# Mutating a minibinder against an Alteromonadales anti-sigma factor antagonist

Target, the anti-sigma factor antagonist: MSLSNEKVNDSTIVINIDEQRFDAVTAPRFKQYFLDTVGAQSCNVVLDLSRVNFMDSSGLGVLISSLKHLNSQGAIVLVGIQSNVQALMTLTRMDRLFPQCANVEEALNLAVS

Starting binder: SESDDSILEKLKEMLREATDPEDKTNRIKVIIIYLLEEDEIEAAVELYQRFRKQIEKVFEKNPNLDKAKRDFQRLEEELADRQ

Predicted structure:
């Protein structure tokens, strides 16, 4: 499994996806990992997508469902989005639900403030 | 309950804000996918049926949208399978 996390503090977790695809095959594994990592806590998640070069509707559905799990008690900030994924986010207007940053350091400044 | 799902309400608000028929179709697709991911099959089917004629008209008027049309055909098949 090419997923890892780092708990930066009590309210912020960085999750790394070391996969090229975020689709019907890989997204369910992320969802389970997300639930196990976050649990019931209120937190912001910084999701590092810098290795991901393809995402489809299944991946997008899992991201939205993960955000629902936080139940307005935190945000999911996307980091390192490649052009194909950015195009999907723009086409679907999901940029309104998922703040985007160039790198983890920038995202941590946003999530902490 | 559905009223406790703040993400769904946000997605519905975004759907109501759509002014372009093609854009509206994309936002309907997103909501259906979300509902399927949440295992809300009846709600997903109901939403699809509510907008089905509108979706068909968009593809009728825009025959060059072959990929989007195939995406909705697969979605329709998934909805039928999961009922």
């Amino acid at each position: 499994m090419s997923l890892s996390n780092e708990k930066v503090n009590d309210s912020t977790i960085v999750i790394n996806i070391d996969e090229q695809r975020f689709d019907a095959v890989t997204a369910p594994r992320f969802k389970q990992y997300f639930l196990d990592t976050v649990g019931a806590q209120s937190c912001n998640v910084v999701l590092d997508l810098s290795r991901v070069n393809f995402m489809d509707s299944s991946g997008l559905g899992v991201l939205i469902s993960s955000l629902k799990h936080l139940n307005s008690q935190g945000a999911i900030v996307l980091v390192g989005i490649q052009s194909n994924v950015q195009a999907l986010m723009t086409l679907t207007r999901m940029d309104r639900l998922f703040p985007q940053c160039a790198n983890v350091e920038e995202a941590l400044n946003l999530a902490v403030s | 309950s559905e009223s406790d799902d703040s993400i769904l309400e946000k997605l519905k608000e975004m759907l109501r804000e759509a002014t372009d028929p093609e854009d509206k179709t994309n936002r309907i697709k997103v909501i259906i996918i979300y509902l399927l991911e949440e295992d809300e099959i009846e709600a997903a089917v109901e939403l699809y049926q509510r907008f089905r004629k509108q979706i068909e008209k968009v593809f009728e008027k825009n025959p060059n949208l072959d990929k989007a049309k195939r995406d909705f055909q697969r979605l329709e098949e998934e909805l039928a399978d999961r009922q």

All structures and outcomes here were computed rather than measured, with each ranking reflecting how a prediction model judged the variant's interface.

## Variant 1: S6K/I7L/L11D/K29L

In the starting binder, Ile7 rested against the target's Leu67 and Lys68, and Leu11 against Met94, while Ser6 and Lys29 only grazed target Ser72 and Ser57. The variant ranked far worse, so the starting design remained the current lead. No reliable pose emerged. Putting a charged aspartate against greasy Met94 was a plausible cause, but the four mutations could not be separated.

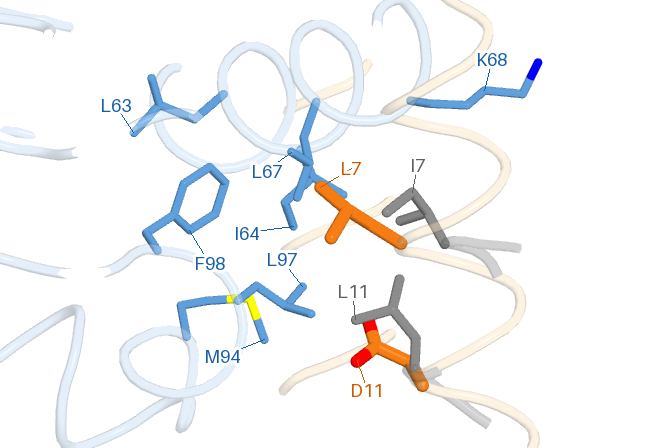
I7L and L11D overlaid on the earlier pose near target Ile64, Leu67, Lys68 and Met94, with old side chains gray, new ones orange and target residues blue. In every panel, a dashed line is a polar contact in that particular model; some don't hold up in repeat predictions, and the text doesn't count them.

## Variant 2: I7Q/L11F/V30L/E38N

Besides Ile7 and Leu11, this variant changed the binder's Val30, which lay against target Thr92 and Met94, and Glu38, which hydrogen-bonded to target Ser65 and formed a salt bridge with Lys68. It ranked far worse and was dropped. The model could not place the binder with confidence. Enlarging two hydrophobic side chains beside Met94 may have crowded that patch, though the other mutations could also have contributed.

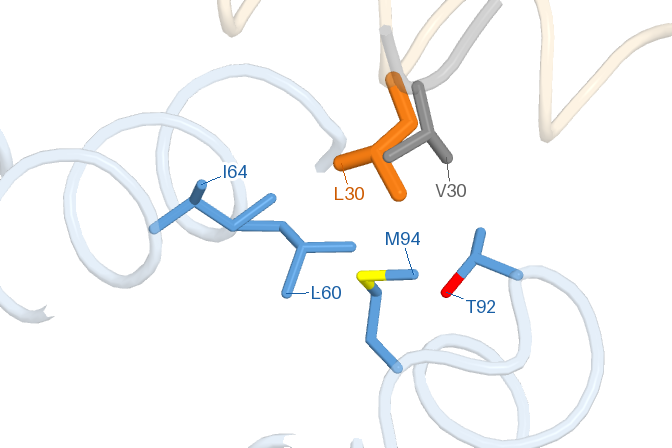
V30L beside target Leu60, Ile64, Thr92 and Met94.

## Variant 3: E17S

Glu17, on the binder's first helix, formed a salt bridge with target Arg96. Replacing it produced a far worse ranking, and the current lead stood. Ser17 made no lasting contact with the target. Serine is short and uncharged, so the loss of the ion pair was the likely reason.

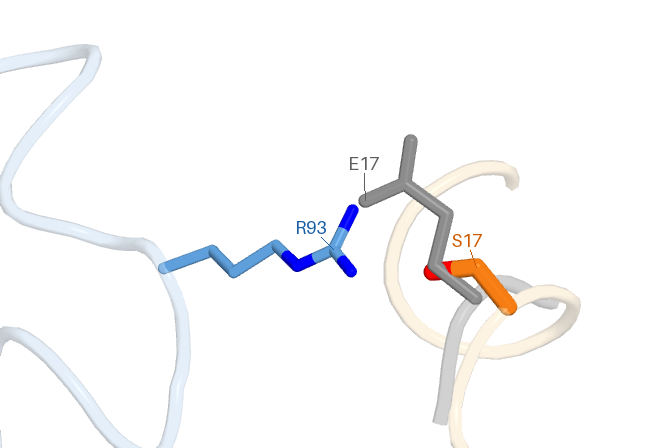
E17S near target Arg93, with the old binder overlaid on the new pose.

## Variant 4: E37D

Glu37, on the binder's second helix, leaned on target Val62. The shorter acid ranked worse and was not kept. Asp37 gained a salt bridge with target Lys31 and a hydrogen bond to Ser65, but no longer reached Val62. Glutamate's extra methylene may have been worth more than these polar additions, and aspartate is also less comfortable in a helix.

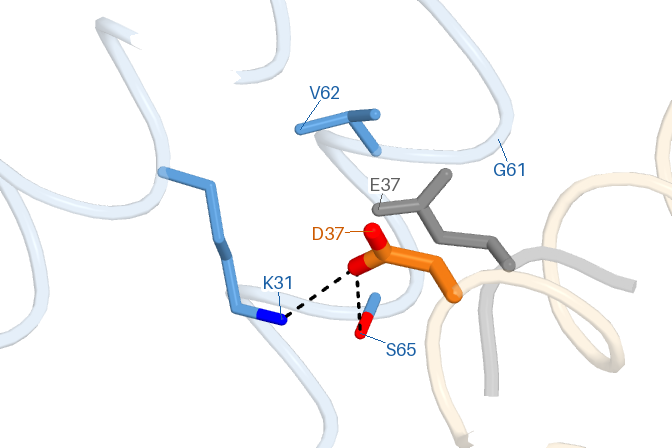
E37D among target Lys31, Gly61, Val62 and Ser65.

## Variant 5: K29A

The binder's Lys29, also on the second helix, only brushed target Ser57. With alanine there, the design ranked far better and became the current lead.

Ala29 itself had no steady contact, but its neighbors gained some. Binder Asp5 formed a salt bridge with target Lys68, Met14 reached Leu97, and Asn26 hydrogen-bonded to the backbone of Leu91, although Tyr34 lost touch with Ser65. Trading a long, charged side chain for a small, helix-favoring one probably let the binder settle more comfortably.

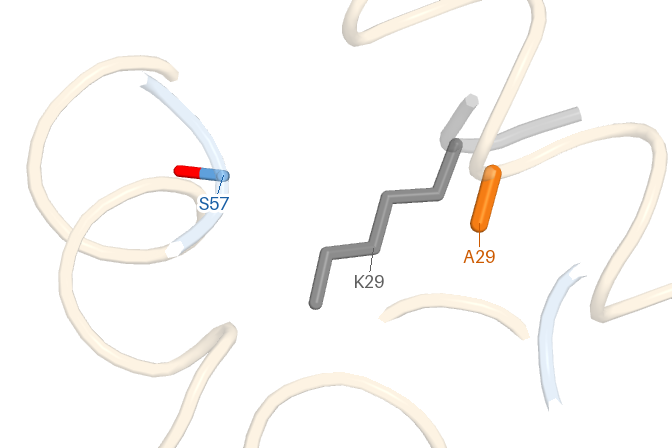
K29A next to target Ser57.

## Variant 6: Y34E/E37I/L65I/K67P

In the current lead, Tyr34 covered target Ile64 and Lys68, and Glu37 met Gly61 and Val62. The binder's loop residue Leu65 touched target Ser57 and Leu88, and its Lys67, on the fourth helix, touched Ala24. A far worse ranking ruled this variant out. It had no dependable pose. Replacing an aromatic ring with a charge beside target Ile64 may have hurt, as may the helical proline, but neither was tested alone.

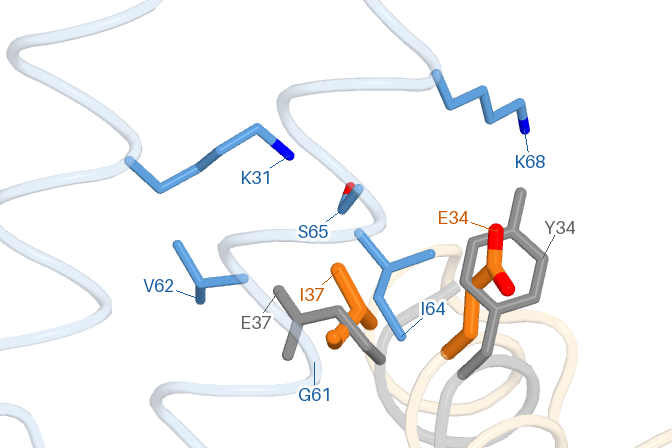
E37I and Y34E overlaid on the earlier pose near target Gly61, Val62, Ile64, Ser65 and Lys68.

## Variant 7: M14I

Met14, on the binder's first helix, nestled among target Arg93, Met94, Arg96 and Leu97. The ranking hardly moved, and the current lead kept its methionine. Ile14 touched only Arg96 and Leu97, and binder Asn26 lost its hydrogen bond to target Leu91. A smaller hydrophobic footprint apparently sufficed here.

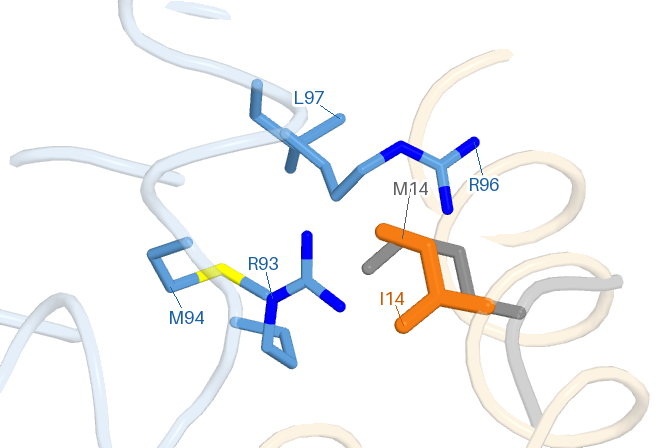
M14I among target Arg93, Met94, Arg96 and Leu97.

## Variant 8: I33S

The binder's Ile33, on the second helix, pressed against target Ser57. Serine ranked better, and this variant took over as the current lead, carrying K29A with it.

Ser33 hydrogen-bonded to both the side chain and the backbone of target Ser57, and the pose shifted. Binder Leu11 now reached target Ile64, Val30 reached Leu60, and Arg27 met Thr92 while moving clear of the positive Arg93 and Arg96. The bond from Asn26 to target Leu91 was lost. A small hydroxyl side chain probably suited this polar spot and allowed a closer fit nearby.

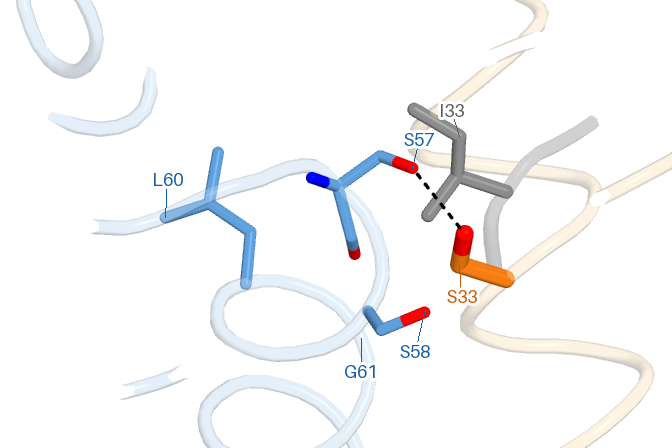
I33S beside target Ser57, Ser58, Leu60 and Gly61.

## Variant 9: E38Q

Binder Glu38 held a hydrogen bond to target Ser65 and a salt bridge with Lys68. Its neutral counterpart ranked about the same and was not adopted. Gln38 preserved the hydrogen bond but not the salt bridge. Binder Tyr34 also left target Lys68, and Glu37 lost an ion pair with Lys31. The charge at position 38 therefore seemed dispensable, at least with the Ser65 bond intact.

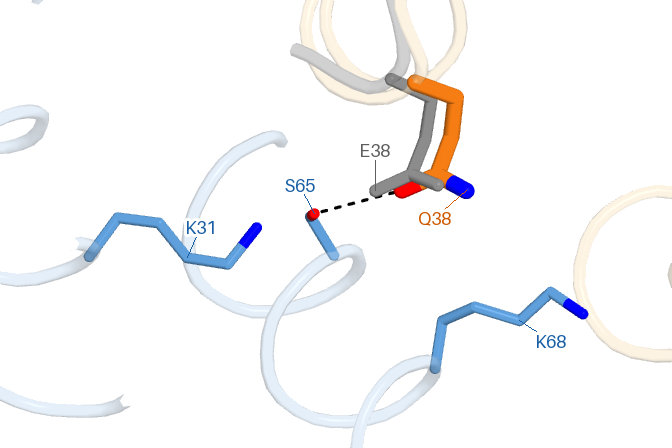
E38Q near target Lys31, Ser65 and Lys68.

## Variant 10: L11A

The binder's Leu11 now spanned target Ile64 and Met94. Trimming it to alanine made the design rank far worse, so leucine stayed. Ala11 made no steady contact. Binder Met14 also slipped off target Leu97, and Ser33 and Asp71 lost their hydrogen bonds to the backbone of Ser57. Leucine probably anchored the first helix on this hydrophobic patch, helping to hold distant contacts in position.

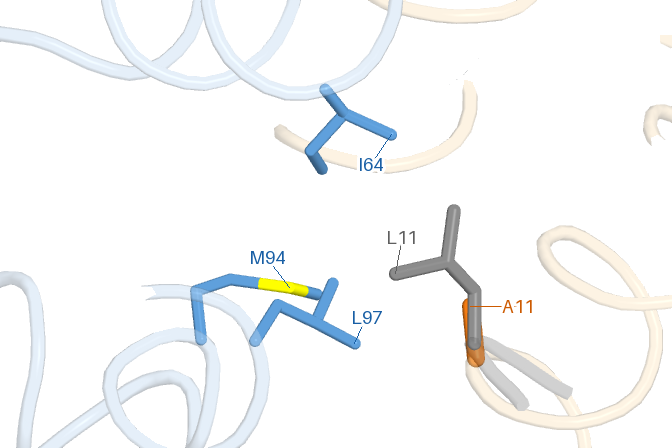
L11A facing target Ile64, Met94 and Leu97.

## Variant 11: R74M

Arg74, on the binder's fourth helix, touched target Ala24, formed a salt bridge with Asp56, and hydrogen-bonded to Ser57 and Ser58. This variant ranked worse and was set aside. Met74 did not engage the target, and nearby binder Asp71 lost both its hydrogen bonds to target Ser57. The cost may have come from disturbing this wider polar network, beyond the arginine's own contacts.

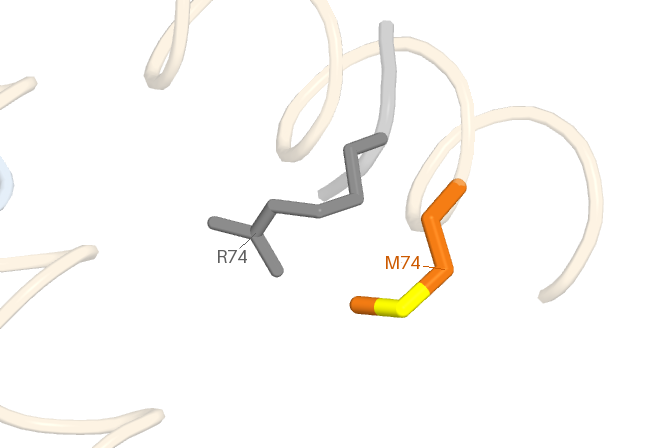
R74M, with the old binder overlaid on the new pose and no target residue close enough to be drawn.

## Variant 12: S33T

Binder Ser33 made two hydrogen bonds to target Ser57, and threonine would keep its hydroxyl while adding a methyl group. The result ranked far worse, leaving the current lead unchanged.

Thr33 still touched target Ser57 but made neither bond. The pose shifted, undoing the binder contacts that I33S had brought with target Leu60, Ile64 and Thr92, and returning binder Arg27 to the vicinity of target Arg93. Threonine and isoleucine both branch at the beta carbon, which suggested that this site lacked room for a branch.

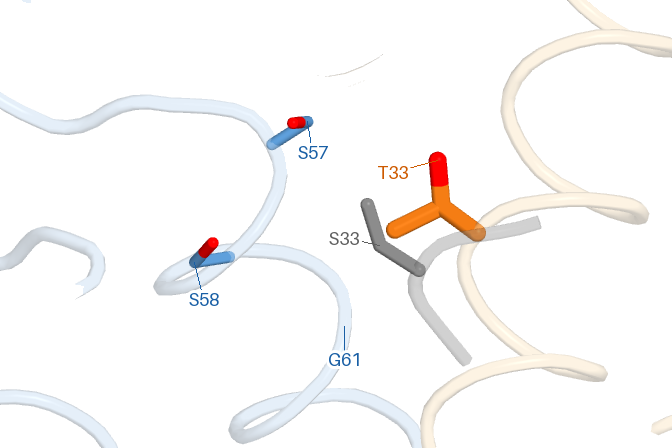
S33T beside target Ser57, Ser58 and Gly61.

## Variant 13: M14Y/N26Q/Y34Q/E38H

Binder Met14 lay against target Arg93, Arg96 and Leu97, and Asn26 against Leu91. Tyr34 covered target Ile64, Ser65 and Lys68, with Glu38 bonding to the last two. The combination ranked far worse and was discarded. No trustworthy pose was available to explain it. Like variant 6, it removed the Tyr34 ring, but other mutations again prevented assigning blame.

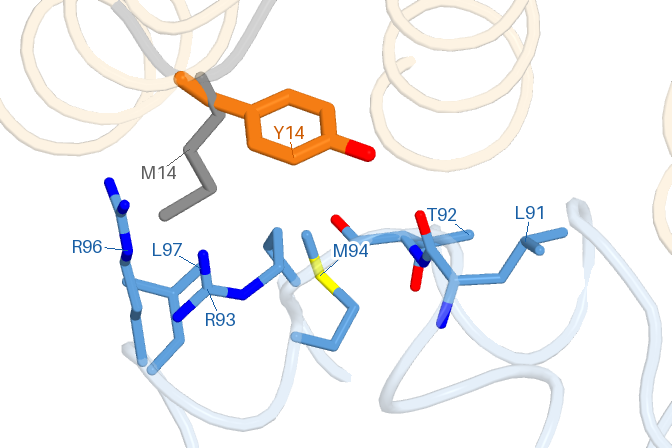
M14Y overlaid on the earlier pose near target Arg93, Met94, Arg96 and Leu97.

## Variant 14: R74W

This variant put a bulky aromatic ring in place of binder Arg74, the partner of target Ala24, Asp56, Ser57 and Ser58. It ranked level with the current lead, which was retained.

Like methionine, Trp74 had no lasting target contact, so the arginine's bonds were apparently not essential. This time binder Asp71 kept its hydrogen bonds to target Ser57, which may have been the difference. The contacts did not show why tryptophan spared them.

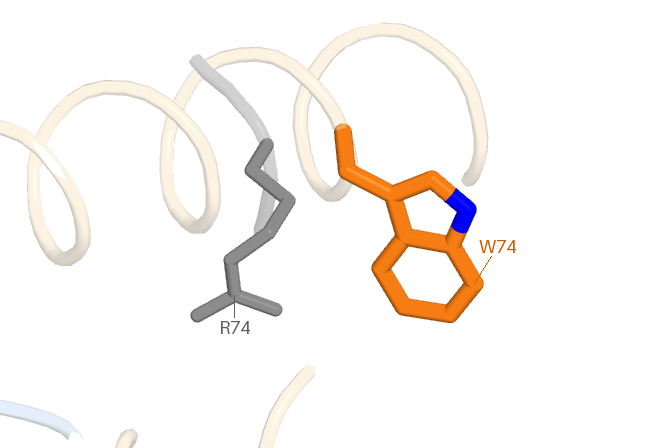
R74W, with the old binder overlaid on the new pose and no target residue near enough to appear.

## Variant 15: E38P

Glu38, the binder's link to target Ser65 and Lys68, belonged to the second helix. With proline there the variant ranked far worse and was rejected. The model found no convincing pose. Since glutamine had been tolerated, losing the charge was an unlikely explanation. Proline cannot hydrogen-bond to target Ser65 through its side chain, and it lacks the backbone NH, so it may also have distorted the helix.

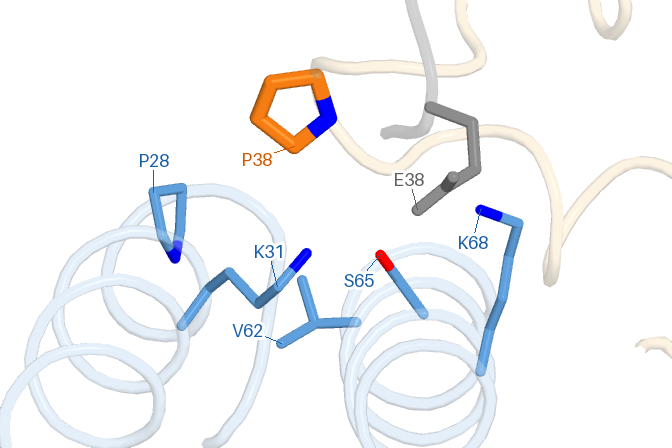
E38P overlaid on the earlier pose near target Lys31, Val62, Ser65 and Lys68.

## Variant 16: K10T/D23E/L47T/Q54E

Binder Lys10 and Asp23 only skimmed target Leu97 and Leu91, respectively, while Leu47 and Gln54, on the third helix, had no steady target contact. Together the mutations ranked better, and all four entered the current lead.

The new side chains made glancing contact at most. Elsewhere, binder Glu13 gained a salt bridge with target Arg96, Glu22 met Leu91, and Glu37 met Gly61, while Leu11 and Val30 left Met94. Removing a positive charge near target Arg96 may have helped, but no single mutation could be credited.

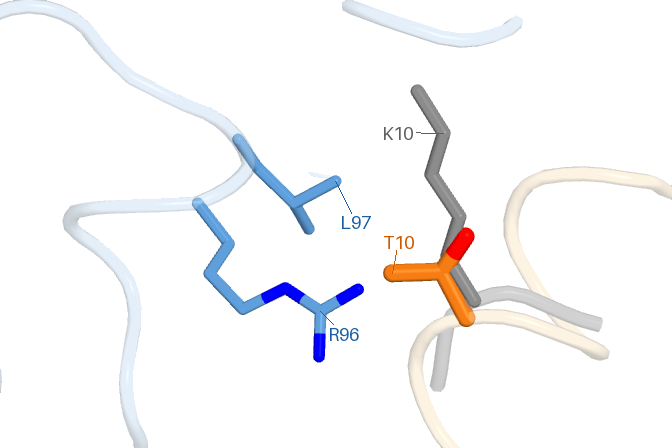
K10T near target Arg96 and Leu97.

## What the target wants from a binder

The best design carried K10T/D23E/K29A/I33S/L47T/Q54E. It ranked far better than the start and had a confidently predicted interface.

Final binder: SESDDSILETLKEMLREATDPEEKTNRIAVIISYLLEEDEIEAAVETYQRFRKEIEKVFEKNPNLDKAKRDFQRLEEELADRQ

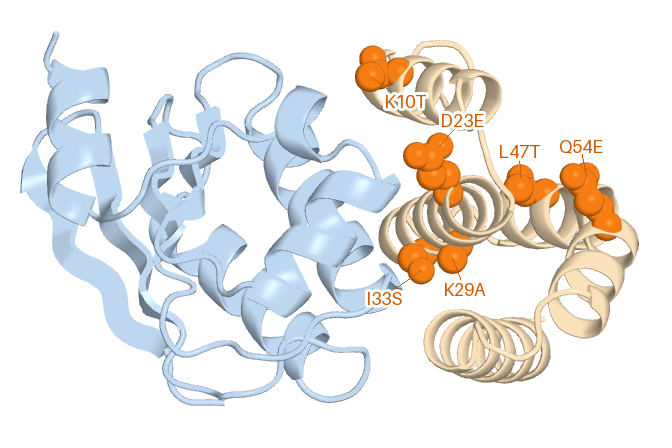
The final complex, with the target pale blue, the binder pale orange and side chains that differ from the start as orange spheres.

The predictions favored hydrophobic cover for the target's Leu60, Ile64, Leu67 and Leu97. Binder Leu11 was the clearest anchor, and position 14 accepted methionine or isoleucine. Ile7, Val30 and Tyr34 completed this surface, though none was mutated alone.

Near target Ser57, the predictions favored small binder side chains: alanine at 29 and an unbranched serine at 33. Binder Asp71 also hydrogen-bonded there. Its neighbor Arg74 paired with target Asp56, but could give way to tryptophan more readily than to methionine.

The target's positive residues were met by acids. Binder Glu17, joined by Glu13, paired with target Arg96, and Asp5 and Glu38 paired with Lys68. At binder position 37, facing target Lys31 and Val62, glutamate outranked aspartate. At 38, neutral glutamine did about as well as glutamate, with both hydrogen-bonding to target Ser65.

On the binder, the predictions argued against shrinking Leu11, removing the acid at 17, lysine at 29, beta branching at 33 and proline at 38. They also disfavored every variant that replaced several established contact residues at once.